# Side-chain choices in a minibinder for a DUF2384 protein

The target is a DUF2384 domain-containing protein from a Chloroflexota bacterium, possibly a single domain of it.

Target sequence: MTVASPYADEVRRVRALGIETGDIARATGAAMATVTSWIRSERRPSAGYRDRLMDLVAIVDRLATTMDEAYVPLWLNKPIPALGDERPLIAIRKGRYRDVSRLVAELENSSFA

Starting binder, 75 residues: SKEAKETLKNYKEALALFKKYPGLAKVTPGIAKDSYEAFKADPSALNLEEFRAAVEFFLEDLESDLKILLRKARQ

The two are predicted to dock like this:
């Protein structure tokens, strides 16, 4: 019997925004079954998956303040010129969180300007 | 035994993966090495799925990188 996990809550929360389990797998580098085990609180993510999962969550939360929530999953899968035409989900898996975060900061500033 | 049957099944599925991606054996150590070594050390269904996912993400990354290069060449 597993104890409630804050990672399971975070995964469920981003899924509620329309981010599919397969997108979470793509961003973290984990197998689909592994992500499902996090959702069910059957396992905790190991350190590497945990870091990329939390990076994804942070980006999703920030994007939701700058654009329509329905567009967030689409943006994450879209090749972005400012990222060298890479998809944000793939950039996160590759450890390029800082590049994605900088782009989101530019979006946040544009929203206020 | 039941454990031995499951192990053989997992090895057969890993072999099928190499047949599906015939160049995989030549490039796997650089990208999916850790998951492949984990599967070799413990050929469980979970470790097979992690190896499969690592291979598929590697191929996705390669395709994405190629598409980026082709778009830049057109500019």
């Amino acid at each position: 019997m597993t104890v409630a996990s804050p990672y399971a809550d975070e995964v469920r929360r981003v899924r509620a925004l329309g981010i599919e389990t397969g997108d979470i797998a793509r961003a973290t580098g984990a197998a689909m079954a592994t992500v499902t085990s996090w959702i069910r609180s059957e396992r905790r993510p190991s350190a590497g998956y945990r870091d990329r999962l939390m990076d994804l969550v942070a980006i999703v939360d920030r994007l939701a303040t700058t654009m329509d929530e329905a567009y967030v999953p689409l943006w994450l899968n879209k090749p972005i010129p400012a990222l060298g035409d890479e998809r944000p989900l793939i950039a996160i898996r590759k450890g390029r969180y800082r590049d994605v975060s900088r782009l989101v900061a530019e979006l946040e500033n544009s929203s206020f300007a | 035994s039941k454990e031995a049957k499951e192990t053989l099944k997992n090895y057969k599925e890993a072999l099928a993966l190499f047949k599906k991606y015939p160049g995989l054996a030549k490039v796997t150590p650089g990208i999916a090495k850790d998951s492949y070594e984990a599967f070799k050390a413990d050929p469980s269904a979970l470790n097979l799925e992690e190896f499969r996912a690592a291979v598929e993400f590697f191929l996705e990354d390669l395709e994405s990188d190629l598409k980026i290069l082709l778009r830049k060449a057109r500019q």

The target site spans helices and loops. It includes small residues (Gly29, Ala30, Ala31, Ala33), hydroxyl-bearing ones (Thr34, Ser37, Tyr49) and basic ones (Arg26, Arg43, Arg52, Arg93, Lys94).

All structures and outcomes here come from a prediction model, and real binding may differ. Each design adds substitutions to the incumbent, the best binder so far, and is compared with it. The first incumbent is the starting binder, which has no reliable placement on the target. Below, residues belong to the binder unless labelled as the target's.

## 1. Phe57Leu and Asp61Met

Both substitutions put aliphatic side chains on helix 3, at positions with no assignable contacts yet. Predicted affinity decreases. The binder still cannot be placed reliably, so there is no structural explanation, and the start remains the incumbent.

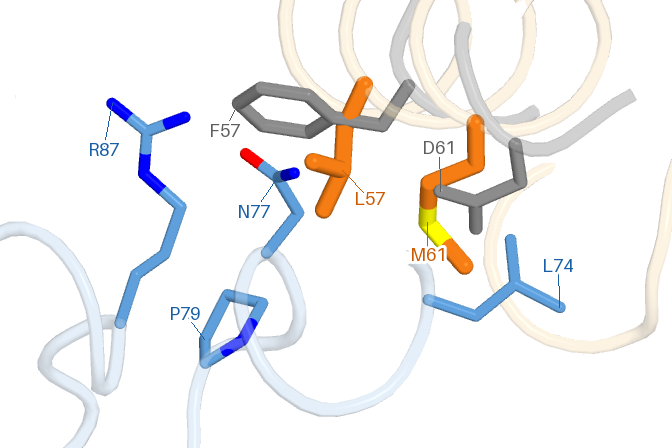
Phe57Leu and Asp61Met near target Leu74, Asn77, Pro79 and Arg87, with the binders overlaid, old side chains gray, new ones orange and target residues blue. Dashes in these pictures mark polar contacts in a single prediction; some don't hold up in repeat predictions, and the text doesn't count them.

## 2. Glu60Lys and Lys72Glu

Two charges on helix 3 trade places, neither having a known partner. The result is inferior by the score and is dropped. Net charge is unchanged, so the location of the charges may matter, but the docking remains too uncertain to tell.

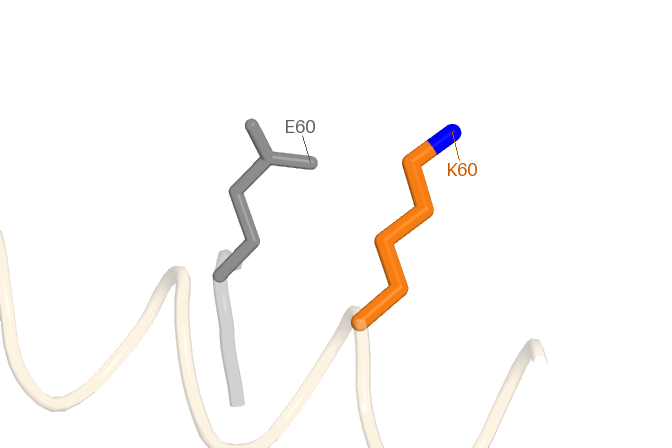
Glu60Lys with the binders overlaid and no target residue near enough to draw.

## 3. Glu50Val and Phe57Lys

Helix 3 exchanges an acid for a branched hydrophobe and a ring for a base, again without established contacts. This design is predicted to bind worse. It finds no definite orientation that could explain why, and the start stays.

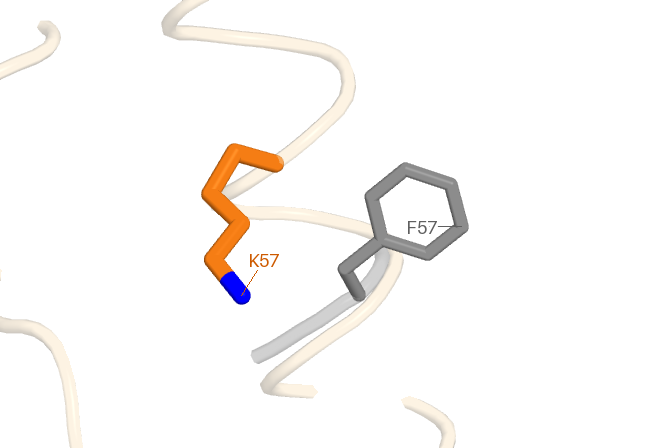
Phe57Lys in an overlay of the binders, with no target residue in drawing range.

## 4. Ala53Ile and Phe57Tyr

These positions, a turn apart on helix 3, have no defined partners so far. The modelled interface improves, and this design becomes the incumbent.

The binder now docks in a definite way. Ile53 rests on target Ala31, while Tyr57 lies against target Arg26, Gly29 and Arg93. Glycine leaves room for a ring to approach the backbone, and arginines offer long flanks for packing. That fit may help, though the credit cannot be divided between the substitutions.

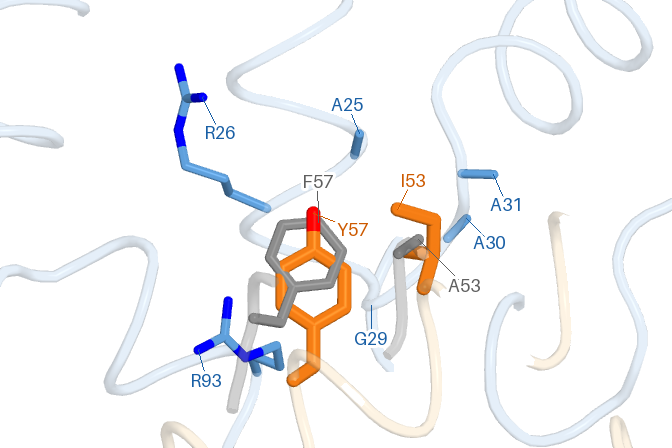
Phe57Tyr and Ala53Ile beside target Arg26, Gly29, Ala31 and Arg93.

## 5. Leu46Phe and Tyr57Phe

Leu46, on helix 3, touches target Arg43, and Tyr57 contacts target Arg26, Gly29 and Arg93. Predicted affinity increases greatly, and both substitutions are carried forward.

Phe46 keeps target Arg43 and also covers target Ala33 and Thr34. Phe57 retains all the tyrosine's partners, so the hydroxyl appears dispensable. The gain comes despite the loss of a salt bridge from Glu50 to target Arg43. Broader packing at 46 is a plausible cause, but shedding a hydroxyl at 57 could also contribute.

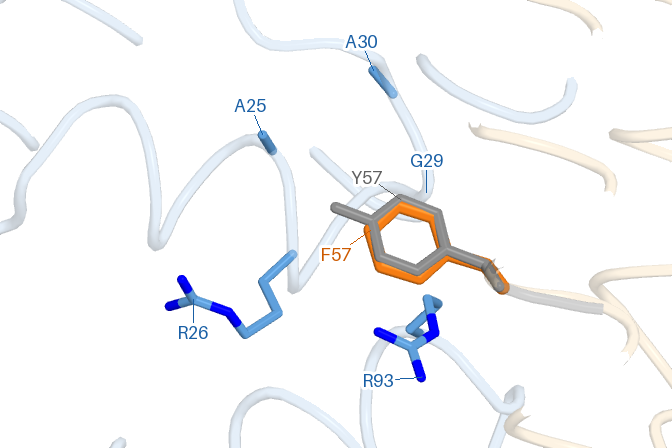
Tyr57Phe among target Ala25, Arg26, Gly29, Ala30 and Arg93.

## 6. Val27Asp and Glu50Leu

Val27, on helix 2, sits against target Arg52 and Lys94. Glu50 both touches and hydrogen-bonds to target Thr34. The design is expected to be a much weaker binder and is discarded.

Reliable docking disappears. Leucine cannot make the glutamate's hydrogen bond, and aspartate, despite its basic neighbours, may be costly to bury where valine fitted. Either could be responsible.

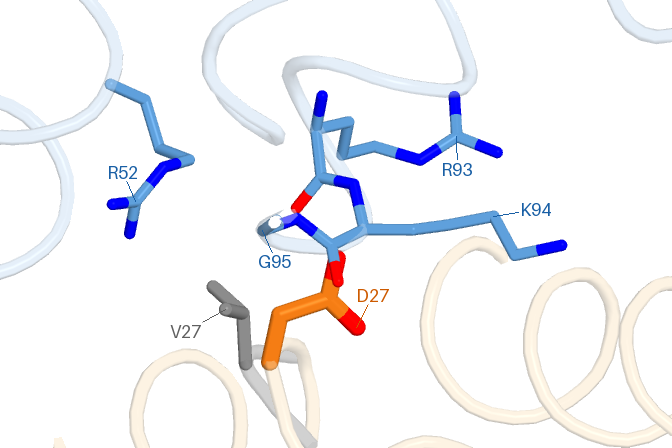
Val27Asp overlaid on the incumbent's pose near target Arg52, Arg93 and Lys94.

## 7. Val27Trp and Phe46Glu

Val27 contacts target Arg52 and Lys94, while Phe46 covers target Ala33, Thr34 and Arg43. The modelled interface deteriorates sharply, so the incumbent holds.

Yet new contacts abound. Trp27 reaches target Gly48, Tyr49, Arg52 and Arg93, hydrogen-bonding to the backbone of the last. Glu46 and Glu50 both form salt bridges with target Arg43, and Phe57 gains target Ala25. These may fail to repay the lost ring at 46, or tryptophan may be too bulky. More contacts need not mean a better design.

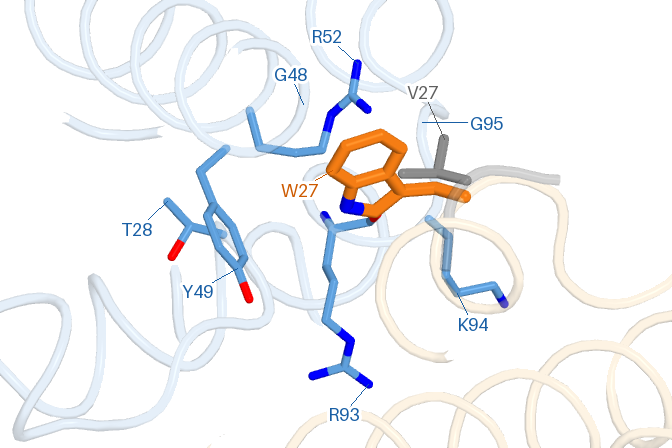
Val27Trp with target Gly48, Tyr49, Arg52, Arg93 and Lys94.

## 8. Phe46Tyr and Ala54Ile

Phe46 lies on target Ala33, Thr34 and Arg43, and Ala54 only grazes target Gly29. Predicted affinity falls steeply, and neither substitution is kept.

The binder loses its defined position. Both side chains grow, so crowding is a reasonable guess: isoleucine may not fit so near the target backbone, or the added hydroxyl may lack room.

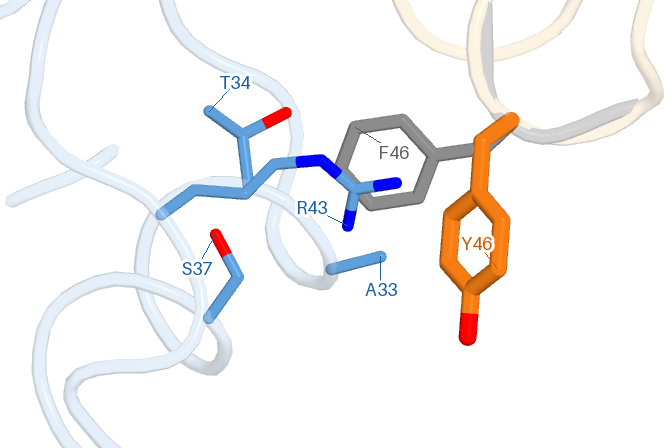
Phe46Tyr superposed on the incumbent's pose beside target Ala33, Thr34, Ser37 and Arg43.

## 9. Ile53Leu and Phe57Ser

Ile53 meets target Ala31, and Phe57 meets target Arg26, Gly29 and Arg93. This pair is predicted to bind far worse and is set aside.

No dependable arrangement remains. Serine cannot cover the surface that a phenyl ring does, making it the likelier cause, although leucine's different branching could also matter.

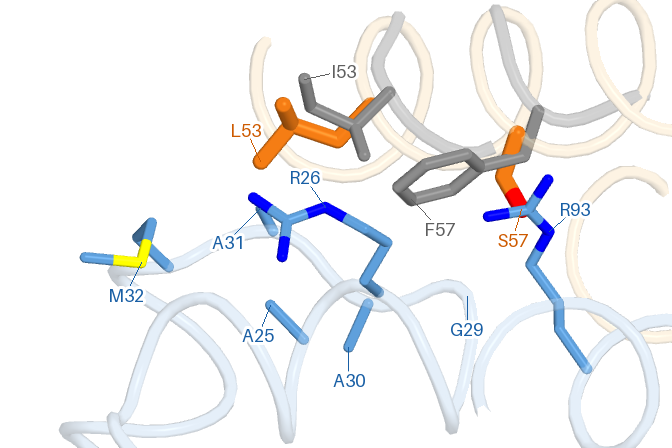
Phe57Ser and Ile53Leu overlaid on the incumbent's pose near target Arg26, Gly29, Ala31 and Arg93.

## 10. Phe46Glu and Glu60Leu

Phe46 rests on target Ala33, Thr34 and Arg43, while Glu60 forms a salt bridge with target Arg93. By the score the design is greatly inferior, leaving the incumbent in place.

Its docking is uncertain. Design 7 still docked with Glu46, so removing the salt bridge may add to the damage. Both designs with Glu46 fare badly, which suggests that an acid is a poor replacement for this ring.

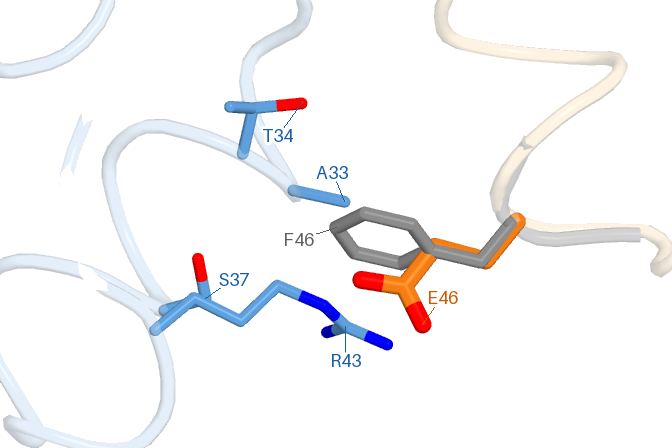
Phe46Glu placed on the incumbent's pose with target Ala33, Thr34, Ser37 and Arg43.

## 11. Ser64Ala and Ile68Trp

Farther along helix 3, Ser64 hydrogen-bonds to target Lys94, which Ile68 just brushes. A weaker binder is expected, and the incumbent stays.

Ala64 has no lasting contact, Trp68 only skims target Gly84, and Val27 loses its packing against target Lys94. The design probably gives up its hold on that lysine while burying little of the new ring.

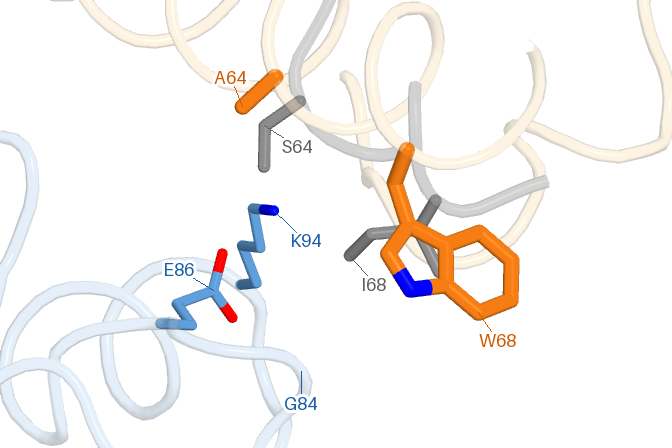
Ser64Ala and Ile68Trp near target Gly84, Glu86 and Lys94.

## 12. Thr28Ile and Phe57Met

Thr28, on helix 2, and Phe57 both press against target Arg93, and the ring also touches target Arg26 and Gly29. Predicted affinity decreases substantially, so the pair is rejected.

The model can no longer place the binder with confidence. Flexible methionine may be a poor substitute for a flat ring, in keeping with the serine result, or isoleucine may crowd the arginine.

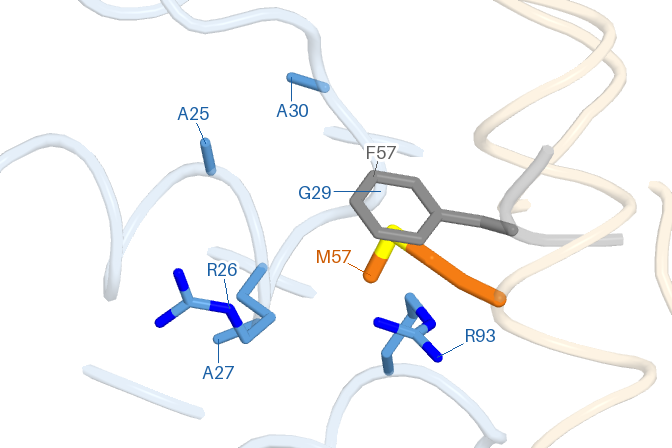
Phe57Met overlaid on the incumbent's pose among target Ala25, Arg26, Gly29 and Arg93.

## 13. Lys5Glu and Pro29Glu

Neither Lys5, on helix 1, nor Pro29, on helix 2, touches the target persistently. The design is predicted to bind better and takes over as incumbent.

The glutamates make no lasting contacts either, so direct interactions do not explain the gain. A more negative binder may suit this basic site, or replacing proline may benefit helix 2.

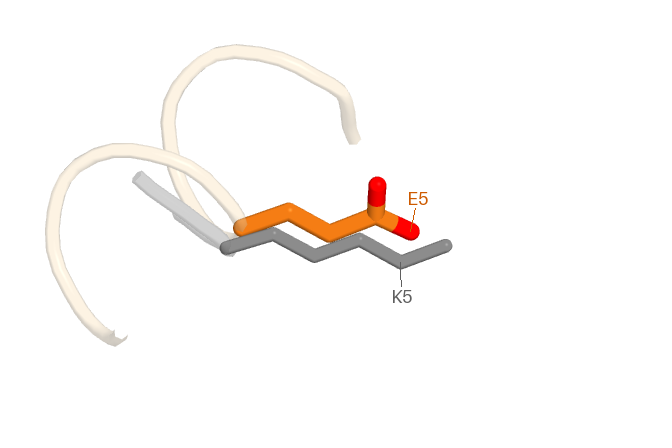
Lys5Glu, with no target residue close enough to show.

## 14. Lys12Glu and Ile31Asn

Lys12, on helix 1, has no regular target partner, whereas Ile31, on helix 2, leans on target Tyr49. The modelled interface deteriorates, and design 13 remains the incumbent.

Glu12 makes no stable contact. Asn31 still touches the tyrosine, but an amide probably packs less well against a ring than isoleucine does. Phe46 also loses a contact that it makes with target Ser37 in the incumbent. Extra negative charge evidently does not guarantee a gain.

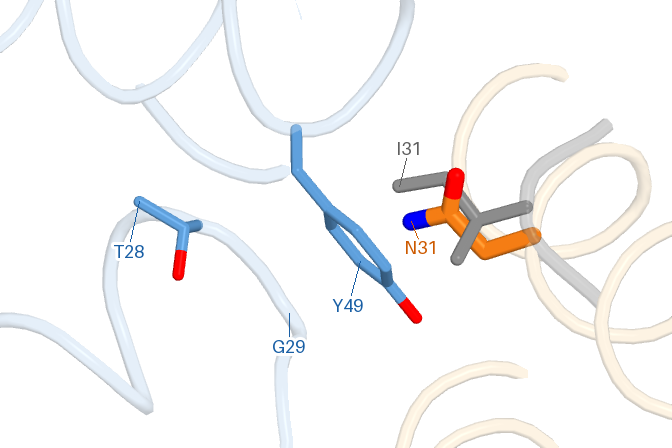
Ile31Asn beside target Thr28, Gly29 and Tyr49.

## 15. Phe18Lys and Ile53Ala

Phe18, on helix 1, lacks a consistent target contact, and Ile53 rests on target Ala31. Predicted affinity is essentially unchanged, so the incumbent is retained.

Lys18 likewise has no steady partner. Ala53 still reaches target Ala31, and Phe57 picks up target Ala25. Isoleucine's bulk seems unnecessary in this background, perhaps because a smaller side chain lets the helix settle closer.

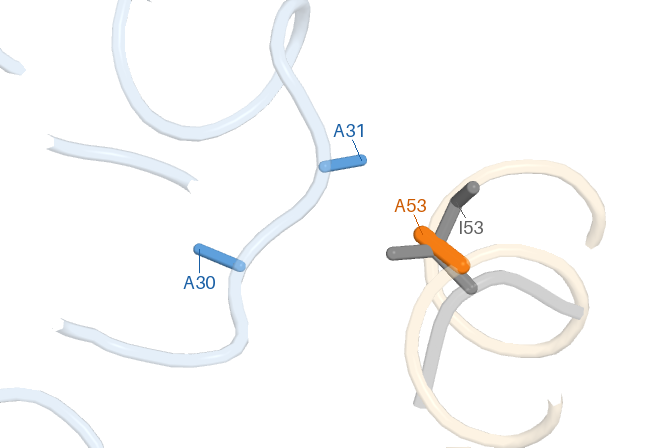
Ile53Ala next to target Ala30 and Ala31.

## 16. Glu50Met and Ile53Trp

Glu50 contacts target Thr34 through packing and a hydrogen bond, and Ile53 touches target Ala31. The design is expected to be a far weaker binder and is not kept.

The docking becomes unreliable. Methionine gives up the carboxylate, as leucine did in design 6, and tryptophan may overfill a space where alanine suffices.

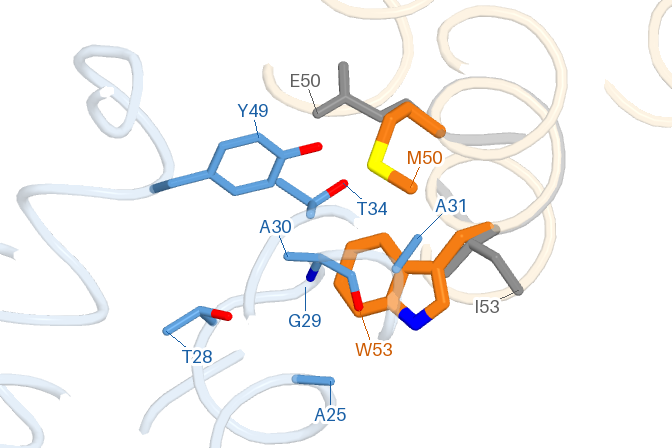
Ile53Trp and Glu50Met superposed on the incumbent's pose near target Gly29, Ala31, Thr34 and Tyr49.

## 17. Ile31Lys and Ile53Gln

These isoleucines lie against target Tyr49 and Ala31, respectively. The result is far inferior by the score, and the incumbent stands.

No trustworthy placement survives. Both nonpolar contacts receive polar groups that are probably costly to bury, and lysine also brings positive charge toward a basic site.

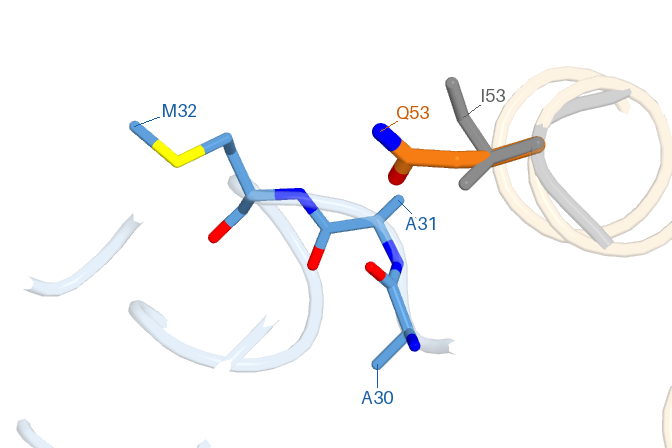
Ile53Gln overlaid on the incumbent's pose beside target Ala30, Ala31 and Met32.

## What this target wants

The best binder overall is design 13, which has a confidently modelled interface and is predicted to bind far better than the start. It carries Lys5Glu, Pro29Glu, Leu46Phe and Ala53Ile, with position 57 back at its original phenylalanine.

Final sequence: SKEAEETLKNYKEALALFKKYPGLAKVTEGIAKDSYEAFKADPSAFNLEEFRIAVEFFLEDLESDLKILLRKARQ

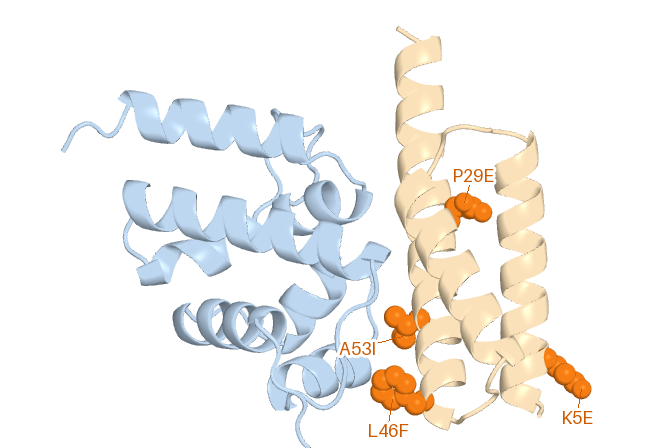
The final complex, with the target pale blue, the binder pale orange and side chains that differ from the start as orange spheres.

Substitutions came in pairs, so preferences at single positions are inferences. On helix 3, the predictions favor two phenylalanines: Phe46 over target Ala33, Thr34, Ser37 and Arg43, and Phe57 against target Arg26, Gly29 and Arg93. Between them, they favor isoleucine or alanine at 53, facing target Ala31, and a small residue at 54.

Polar contacts accompany this packing. Glu50 hydrogen-bonds to target Thr34 and Ser64 to target Lys94. Glu60 and Asp61 form salt bridges with target Arg93, and Asp65 with target Lys94, although Asp65 is never varied.

On helix 2, the predictions favor modest, branched side chains: Val27 against target Arg52 and Lys94, Thr28 against target Arg93, and Ile31 against target Tyr49. Glutamates at 5 and 29 are favored together, despite making no steady contact.

The predictions argue against replacing either phenylalanine, adding bulk at 27, 53 or 54, putting polar groups at 27, 31 or 53, and removing the hydrogen-bonding or acidic groups at 50, 60 and 64.